Target, leucyl/phenylalanyl-tRNA--protein transferase: MVFKLDDQTIVFPAPDLADPDGLLAIGGDLRPERLILAYKNGIFPWFSEGDPICWYAPAERCVIFPENVKVSKSMDRIFKLKLFEITYDQAFKEVVENCAIINRKEQDGTWITKEMQTAYLDLHQRGHAHSVEVWQDGLLVGGLYGVQINQVFCGESMFSKASNASKAALIWLCRYKDFNVIDCQLPNNHLMSLGAEMISNGRYLNLLKTN

Starting nanobody: EVQLVESGGGLVQPGGSLRLSCAASGRTPDIPSMAWYRQAPGKGRELVAGISRFGSANYADSVKGRFTISRDNAKNTLYLQMNSLRPEDTAVYYCVARRRILPMEPRTEDYDPDYWGQGTLVTVSS

Computed backbone of the complex, before any changes:
């Protein structure tokens, strides 16, 4: 069953108590201590506007091992021709805002979204969250952000305003940063085409502990 | 891919009742939000009722008190109980599932999270 969190104690149920779709708990808050505890235990928040905070711990985790990332000839050409400029931690707030704005054309009921943005900006200021920025002609055209736990980059969200911009961000992260694994949380065909694979939550938790 | 198949439409007299069903199938086991829309002849699609995964329901003013939306998450099935039907309720009724964008799925301006069924016709006439 789905567990209900309170705001007085920062704890989670055991991740293997999650429902078949990965939903473990609802409620609580997005304070830095709770978010870090969640990520360290393979738990991530994922919820829609108007819903309570939902915490997920899927039995299988979608990850990319950087050494296995698949780079098509067309993407390799994009890097060779330097069609994008790519930076790290230069515009974290703007990356988060673009992820939020593109998904939300209307701003009604966005208090949970603003709370998420504030929470991840706080994590960034504390050195826990990082961003990749993709620039074209001086404009931010794509990016991604996530939380670092040891040598794991726990991806949170990404956006793309130009073809291939988010894909470029993810490949760049794999090639030019020293993470052992990129956590993508849940699978999709886009990630699988880039070489993502499913691993058990137990194996994922071991990767979170490794320096 | 999600497939939505509506059923339960038909011809009914004013004041009558119908129960629409929508079966969801495919590779998306988590459909956090579902809704019924309708389209009367010559008009645009309008929301009739929506329901969250947690059972929170909302209704268009024109159907409040007469229609009841519900869902069975175990069967991935959405229902619409329509009571006290009126001629103005005549429309094609569509089941809509809104999937939640995945964490590392690219957000783009052209993203459309909605999956639509083929529709089922409801005719309310004497």
């Amino acid at each position: 069953m789905v567990f209900k969190l309170d705001d007085q104690t920062i704890v989670f149920p055991a991740p293997d108590l999650a429902d078949p779709d990965g939903l473990l708990a609802i409620g609580g808050d997005l304070r830095p201590e709770r978010l870090i505890l969640a990520y360290k235990n393979g738990i991530f928040p994922w919820f829609s506007e108007g819903d309570p905070i939902c915490w997920y711990a899927p039995a299988e985790r979608c990850v990319i091992f950087p050494e296995n990332v698949k780079v098509s000839k067309s993407m390799d050409r994009i890097f060779k021709l330097k069609l994008f400029e790519i930076t790290y931690d230069q515009a974290f707030k703007e990356v988060v805002e673009n992820c939020a704005i593109i998904n939300r054309k209307e701003q009604d009921g966005t208090w949970i979204t603003k709370e998420m943005q504030t929470a991840y900006l706080d994590l960034h200021q504390r050195g826990h969250a990082h961003s990749v920025e993709v620039w074209q002609d001086g404009l931010l055209v794509g990016g991604l952000y996530g939380v670092q736990i040891n040598q794991v980059f726990c991806g949170e969200s990404m956006f793309s305003k130009a073809s291939n911009a988010s894909k470029a961000a993810l490949i760049w992260l794999c090639r030019y940063k020293d993470f052992n694994v990129i956590d993508c949380q849940l699978p999709n065909n886009h990630l699988m085409s880039l070489g993502a694979e499913m691993i058990s939550n137990g194996r994922y938790l071991n990767l979170l502990k490794t320096n | 891919e999600v497939q939505l198949v509506e059923s339960g439409g038909g011809l009914v007299q004013p004041g009558g009742s119908l129960r629409l069903s929508c079966a969801a199938s495919g590779r998306t086991p988590d459909i956090p939000s579902m809704a019924w829309y309708r389209q009367a002849p010559g008009k645009g699609r309008e929301l009739v009722a929506g329901i969250s995964r947690f059972g929170s329901a909302n209704y268009a003013d024109s159907v409040k008190g007469r229609f009841t939306i519900s869902r069975d998450n175990a069967k991935n099935t959405l229902y619409l109980q329509m009571n006290s039907l009126r001629p103005e309720d005549t429309a094609v009724y569509y089941c809509v599932a809104r999937r939640r964008i995945l964490p590392m799925e690219p957000r783009t301006e052209d993203y459309d999270p909605d999956y639509w069924g083929q529709g089922t016709l409801v005719t309310v006439s004497s």

The nanobody's CDR3 loop ran from target Trp46 across the strand residues Gly155 to Ser160 and reached the helix bearing Cys99 and Ile102. Its CDR2 loop met a patch around target Asp21, Pro52 and Tyr56. Numbering is sequential along each chain, with no antibody scheme applied.

Nothing was measured: all structures and effects on binding were computed. Each step began from the working design, the best so far, and swaps were carried forward only when the step improved on it.

## Step 1: Phe54 and Leu102

Relative to the working design, p.Phe54Leu with p.Leu102Ser did not appreciably alter the predicted association. In CDR2, Phe54 had covered target Leu23, Ile26, Asp51, Pro52 and Cys54, whereas leucine reached only Pro52. In CDR3, Ser102 merely grazed target Trp46, Leu186 and Asn188, where leucine had rested. The contacts did not explain why these losses were tolerated, and neither swap was kept.

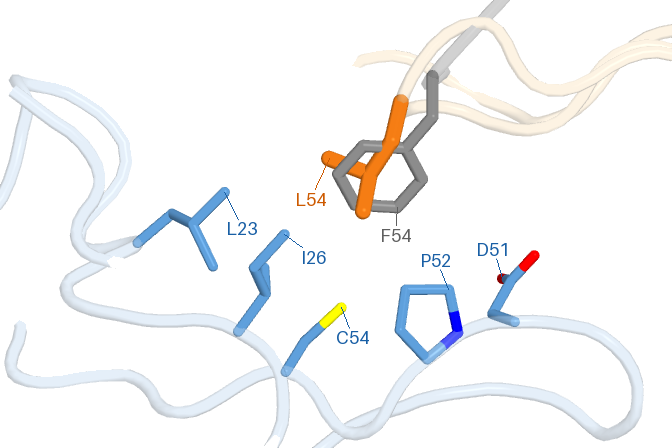
The p.Phe54Leu swap, old side chain gray and new orange, with target Leu23, Ile26, Asp51, Pro52 and Cys54 in blue. Dashes in these pictures mark polar contacts in a single prediction; a bond that most other predictions lack is treated as absent in the text.

## Step 2: Arg53, Pro103 and Met104

The variant combining p.Arg53Asn, p.Pro103Ser and p.Met104Ile was predicted to reduce affinity sharply. Binder Arg53 had bonded to target Asp21 and Tyr56, Pro103 had leaned on target Trp46 and Gln185, and Met104 had nestled among target Gly155 to Ser157, Cys184 and Leu191. Branched isoleucine may have fitted poorly where flexible methionine lay, but the variant could not be placed reliably and no swap was isolated.

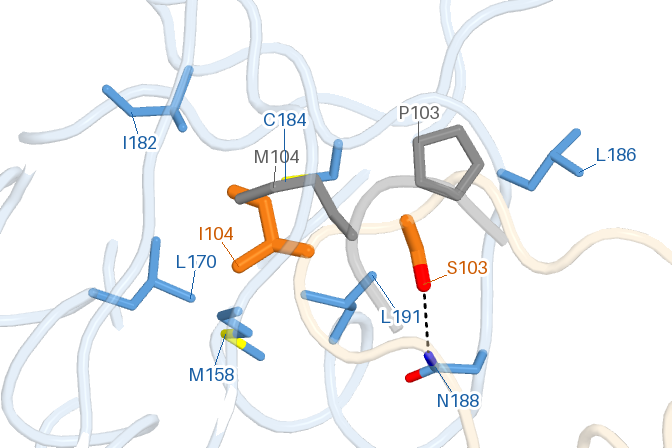
The p.Met104Ile and p.Pro103Ser swaps near target Met158, Cys184, Leu186 and Leu191.

## Step 3: Glu105

Introduced into this binder, p.Glu105Ser was a setback for predicted binding. This CDR3 glutamate had only brushed target Met158 and Asn188, and the serine variant's placement was uncertain, so the loss went unexplained.

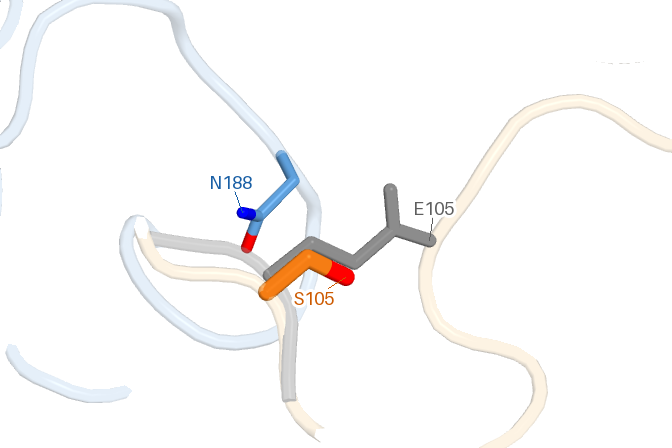
The p.Glu105Ser swap beside target Asn188.

## Step 4: Arg100 and Pro103

With p.Arg100Asn and p.Pro103Glu, affinity was expected to fall steeply. Binder Arg100 had lain against target Trp46 and Phe47, hydrogen bonding to Tyr56 and the Trp46 backbone. No dependable pose emerged. Short polar or acidic side chains may have suited this aromatic surface badly, and losing proline may have loosened the loop.

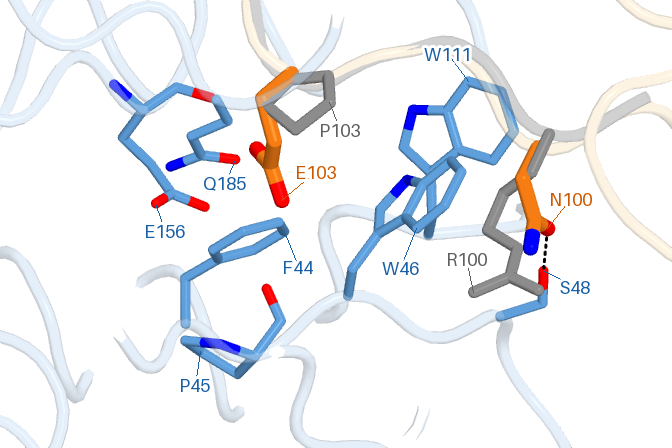
The p.Pro103Glu and p.Arg100Asn swaps near target Trp46, Trp111, Glu156 and Gln185.

## Step 5: Pro29, Arg98 and Asp114

Together, p.Pro29Phe, p.Arg98Lys and p.Asp114Tyr strengthened the modelled association, and all entered the working design. None of the old residues had held a lasting contact. Now Phe29 in CDR1 lay against target Trp46 and Leu186, while in CDR3 Lys98 hydrogen bonded to the backbone of target Asp108 and Tyr114 skimmed target Lys105.

Binder Arg100 and Ile101 also gained contacts with target Trp111, though binder Arg107 lost target Ile102. Covering hydrophobic surface with a ring plausibly helped, but the credit could not be divided.

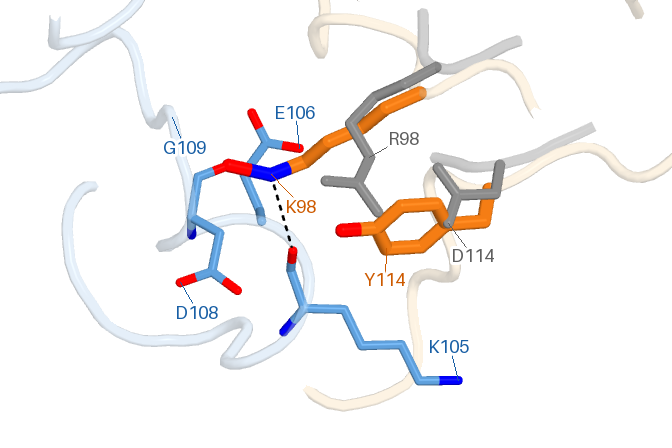
The p.Arg98Lys and p.Asp114Tyr swaps with target Lys105, Glu106, Asp108 and Gly109.

## Step 6: Pro113 and Tyr114

In the computed complex, p.Pro113Trp with p.Tyr114Asn was an affinity-reducing change. Late in CDR3, Pro113 had rested on target Lys105. Tryptophan instead hydrogen bonded to target Asn103, and binder Asn114 to target Glu106. Meanwhile binder Ile101, Pro103 and Glu105 each lost packing, which may have outweighed the new bonds.

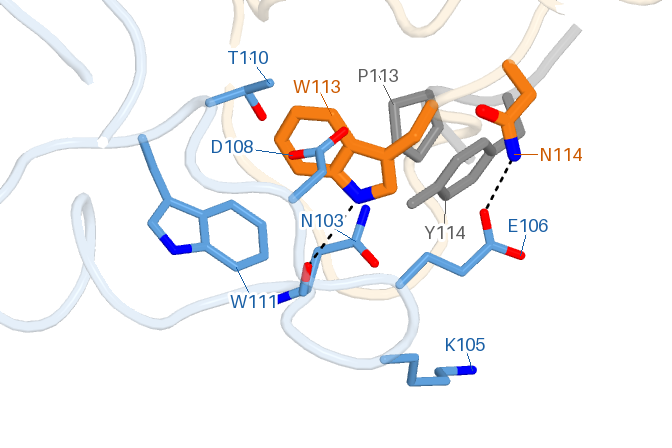
The p.Pro113Trp and p.Tyr114Asn swaps near target Asn103, Lys105 and Glu106.

## Step 7: Phe29, Leu102 and Glu105

Introduced together, p.Phe29Met, p.Leu102Phe and p.Glu105Tyr were a major setback for predicted binding. Binder Met29 met target Asp21 in place of Trp46 and Leu186, while the new CDR3 rings only retained their predecessors' partners. Binder Arg100 and Pro103 came off target Trp111, although binder Ile101 settled onto it. The lost CDR1 ring or the added CDR3 bulk could have been responsible.

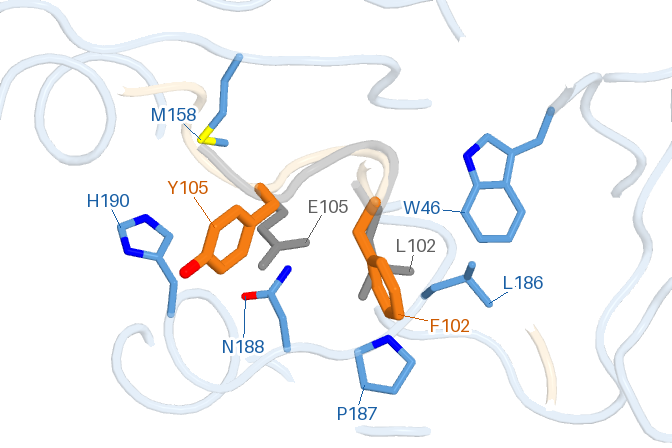
The p.Leu102Phe and p.Glu105Tyr swaps near target Trp46, Leu186 and Asn188.

## Step 8: Ser33

With p.Ser33Arg, affinity was expected to increase, and the swap was kept. Serine at this CDR1 position had lacked a stable partner. The long, positive arginine formed a salt bridge with target Asp51 and a hydrogen bond to the backbone of target Glu49. Binder Pro32 also settled against target Ser48, while binder Pro106 lost target Ser166. Reaching this acidic loop with a complementary charge was the likely benefit.

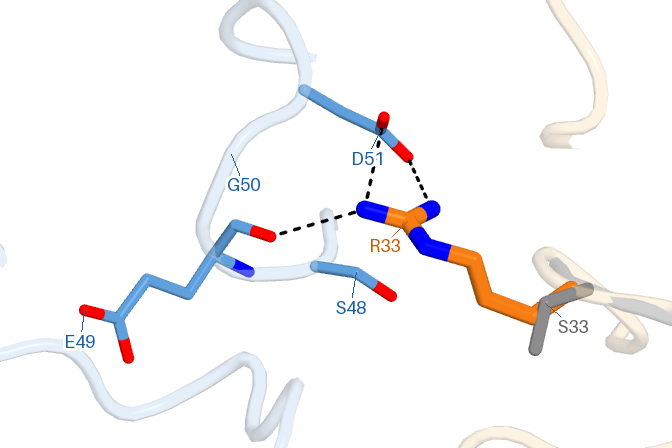
The p.Ser33Arg swap with target Ser48, Glu49, Gly50 and Asp51.

## Step 9: Arg53

Relative to the working design, p.Arg53Lys left the predicted association about the same. The CDR2 arginine's salt bridge to target Asp21 and hydrogen bond to target Tyr56 gave way to a glancing contact with Tyr56. Those bonds apparently added little, at least while a positive charge remained. Arginine stayed.

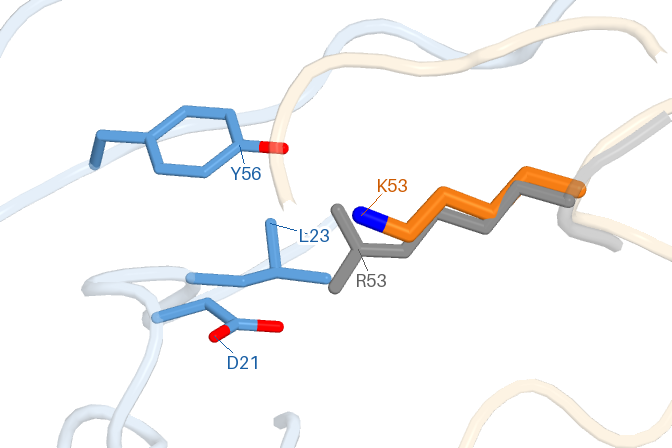
The p.Arg53Lys swap with target Asp21, Leu23 and Tyr56.

## Step 10: Arg100 and Glu109

The variant pairing p.Arg100Leu with p.Glu109Pro was predicted to enhance affinity and became the working design. Binder Leu100 gave up the hydrogen bond to target Tyr56, but kept target Trp46, Phe47 and Trp111 and added Ser48. Binder Pro109 stayed against target Ile102 without glutamate's backbone bond to target Asn103. Leucine may have filled the aromatic site without the cost of burying a charge, and proline may have stiffened CDR3, but neither was tried alone.

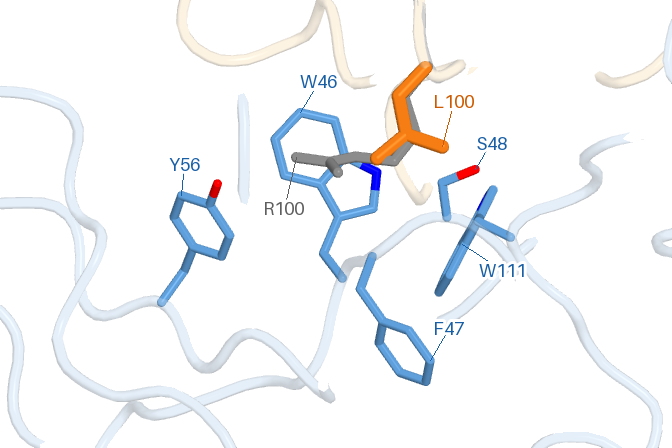
The p.Arg100Leu swap among target Trp46, Phe47, Ser48, Tyr56 and Trp111.

## Step 11: Arg53 and Arg107

In this binder, p.Arg53Ile with p.Arg107Tyr was a setback for modelled binding. Binder Ile53 lost hold of target Tyr56. In CDR3, Tyr107 preserved the backbone bonds to target Met158 and Ser160 and much of the packing, but lost target Trp111 and hydrogen bonded to Thr110 instead of Ser157. The backbone bond from binder Thr108 to target Asn103 also disappeared, suggesting that the ring disturbed its neighbours.

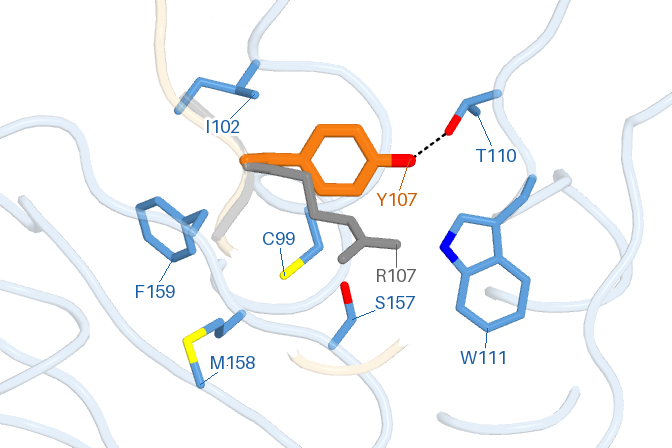
The p.Arg107Tyr swap near target Cys99, Thr110, Trp111 and Ser157.

## Step 12: Pro106, Arg107 and Pro109

With p.Pro106Gly, p.Arg107Trp and p.Pro109Leu, affinity was expected to decrease. This CDR3 stretch had fitted closely against target Cys99, Ile102, Ser157 to Ser160 and His190, but now only skimmed Ile102, Met158 and Ser160. Binder Thr108 and Tyr111 lost their backbone bonds to target Asn103. Removing prolines around a bulky new ring may have unseated the segment.

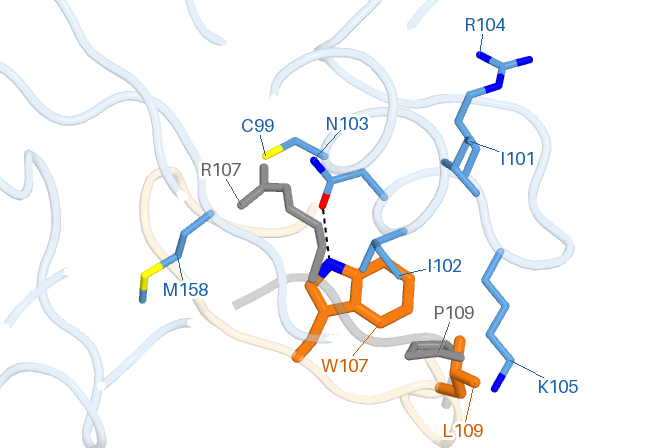
The p.Arg107Trp and p.Pro109Leu swaps near target Cys99, Ile102, Asn103 and Met158.

## Step 13: Asp110

Against the working design, p.Asp110Asn made no clear difference to the computed association and was not kept. The CDR3 aspartate had only grazed target Asn103, and asparagine found no steady partner, so the charge here probably mattered little.

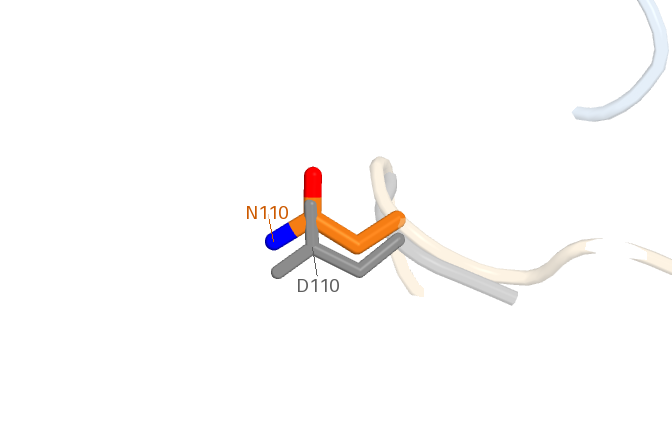
The p.Asp110Asn swap, with no target residue near enough to draw.

## Step 14: Arg33 and Pro113

For the modelled complex, p.Arg33Ser with p.Pro113Tyr was an affinity-reducing change. Returning to serine erased the bonds to target Glu49 and Asp51. Binder Tyr113 traded target Lys105 for Asn103, and binder Lys98 gained a salt bridge to target Glu106. Given step 8, losing arginine probably contributed, while tyrosine's share was unclear.

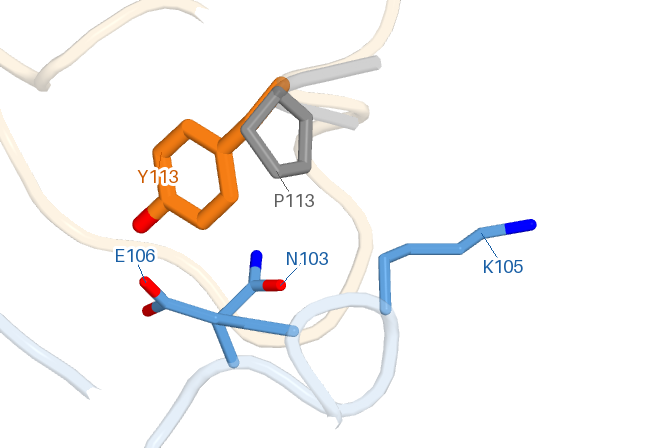
The p.Pro113Tyr swap with target Asn103, Lys105 and Glu106.

## Step 15: Phe29, Arg33 and Arg107

Introduced at once, p.Phe29Tyr, p.Arg33Tyr and p.Arg107Phe set predicted binding back. Binder Tyr29 lost target Leu186, and binder Tyr33 did not engage the acidic loop. Binder Phe107 kept its backbone pairing and added target Ile101, but lost target Trp111 and Ser157. The bonds from binder Thr108 and Tyr111 to target Asn103 also went. Rings seemed poor substitutes for the arginines' polar interactions.

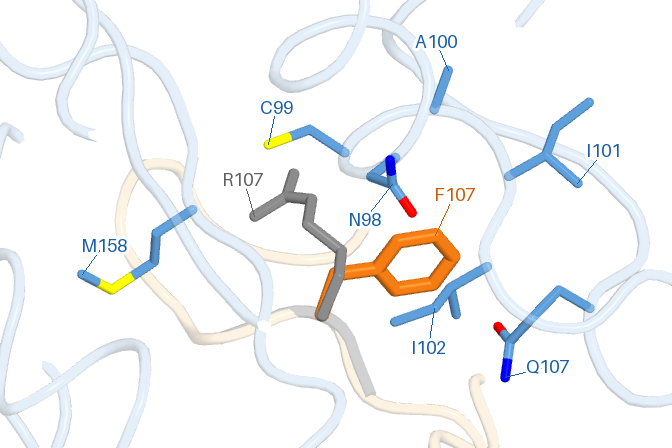
The p.Arg107Phe swap near target Cys99, Ile101, Ile102 and Met158.

## Step 16: Arg33, Arg107 and Pro109

With p.Arg33Asp, p.Arg107Ile and p.Pro109Glu, affinity was expected to drop. Binder Asp33 put a negative charge beside target Asp51, probably turning attraction into repulsion. Binder Ile107 held the backbone pairing but lost target Ser157 and Trp111, and binder Glu109 lay against target Lys161 instead of Ile102. Any of these could have contributed.

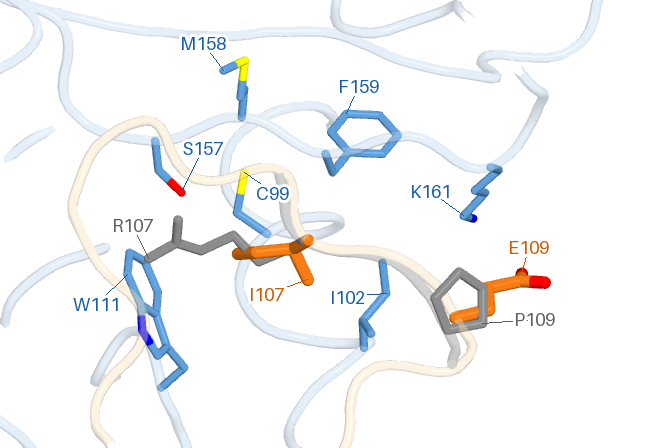
The p.Arg107Ile and p.Pro109Glu swaps near target Ile102, Trp111, Ser157 and Lys161.

## Step 17: Arg33, Arg53 and Lys98

Relative to the working design, p.Arg33Gly, p.Arg53Gly and p.Lys98Asn greatly weakened the predicted association. Salt bridges to target Asp51 and Asp108 vanished, as did hydrogen bonds to target Glu49 and Tyr56, and the nanobody shifted on the site. Stripping positive side chains from every CDR at once may have left too little to orient it.

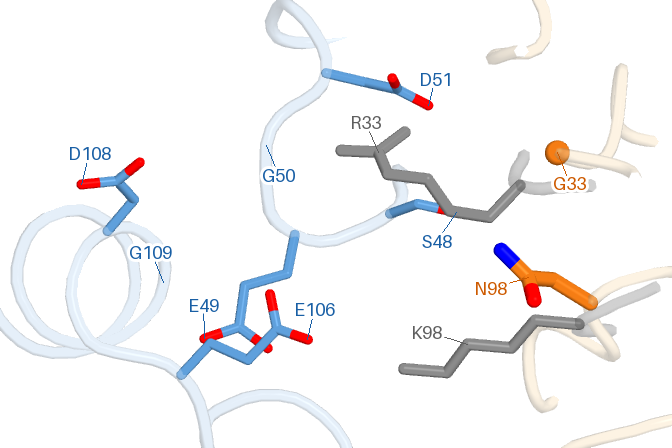
The p.Lys98Asn and p.Arg33Gly swaps near target Glu49, Asp51, Glu106 and Asp108.

## Step 18: Arg107

The p.Arg107Pro variant was computed to reduce affinity. Of arginine's target partners, only Ile102 remained, and binder Thr108 and Tyr111 again let go of target Asn103. Proline has no backbone NH, which probably helped break the pairing with target Met158 and Ser160. Yet tyrosine, phenylalanine and isoleucine had kept that pairing in variants that also fared worse, so arginine's side chain may have mattered too.

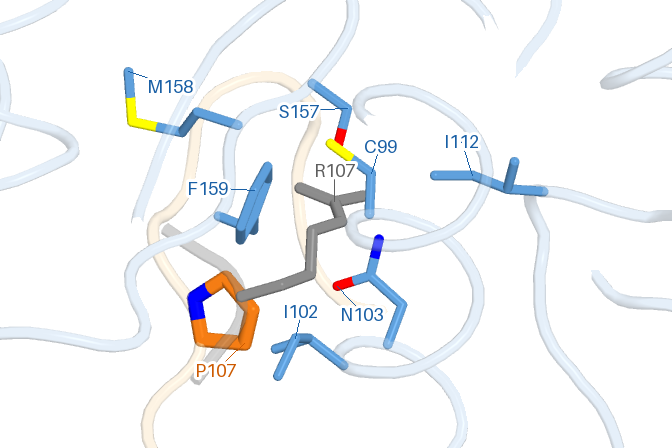
The p.Arg107Pro swap near target Ile102, Asn103, Ser157 and Met158.

## The resulting design

The best design carried p.Pro29Phe, p.Ser33Arg, p.Arg98Lys, p.Arg100Leu, p.Glu109Pro and p.Asp114Tyr. It was predicted to bind far better than the starting nanobody, with a confidently modelled interface.

Final nanobody: EVQLVESGGGLVQPGGSLRLSCAASGRTFDIPRMAWYRQAPGKGRELVAGISRFGSANYADSVKGRFTISRDNAKNTLYLQMNSLRPEDTAVYYCVAKRLILPMEPRTPDYDPYYWGQGTLVTVSS

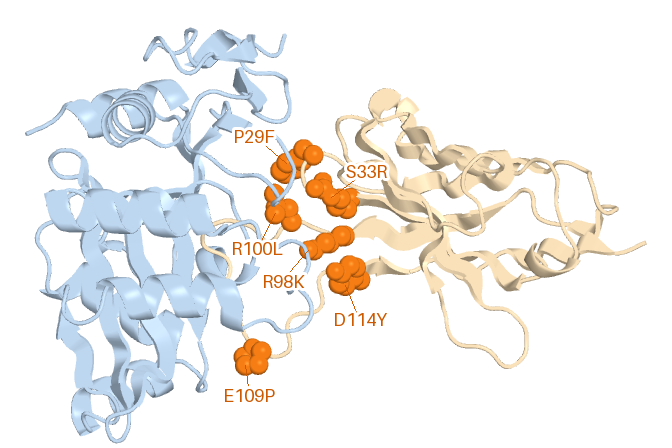
The whole final complex, target pale blue and binder pale orange, with side chains that differ from the start as orange spheres.

## What this target wants from a binder

The predictions favored hydrophobic cover around target Trp46, Trp111 and Leu186, supplied by binder Phe29, Leu100, Leu102 and Pro103, with Met104 against the nearby strands. Support for these side chains came from combined swaps. At the target's acidic loops they favored long, positive side chains: binder Arg33 facing target Asp51, the only gain traced to a single swap, and less certainly binder Lys98 facing target Asp108.

They also favored keeping binder Arg107, which combined packing, a hydrogen bond to target Ser157 and backbone pairing with target Met158 and Ser160. Every variant replacing it fared worse and lost the bond from binder Thr108 to target Asn103.

The predictions argued against serine at binder position 105 and, on evidence from combined swaps, against an acid at 33, short polar residues at 100 and 103, large rings at 113 and removal of the CDR3 prolines. Lysine at 53, asparagine at 110, and leucine at 54 paired with serine at 102 were tolerated without predicted gain.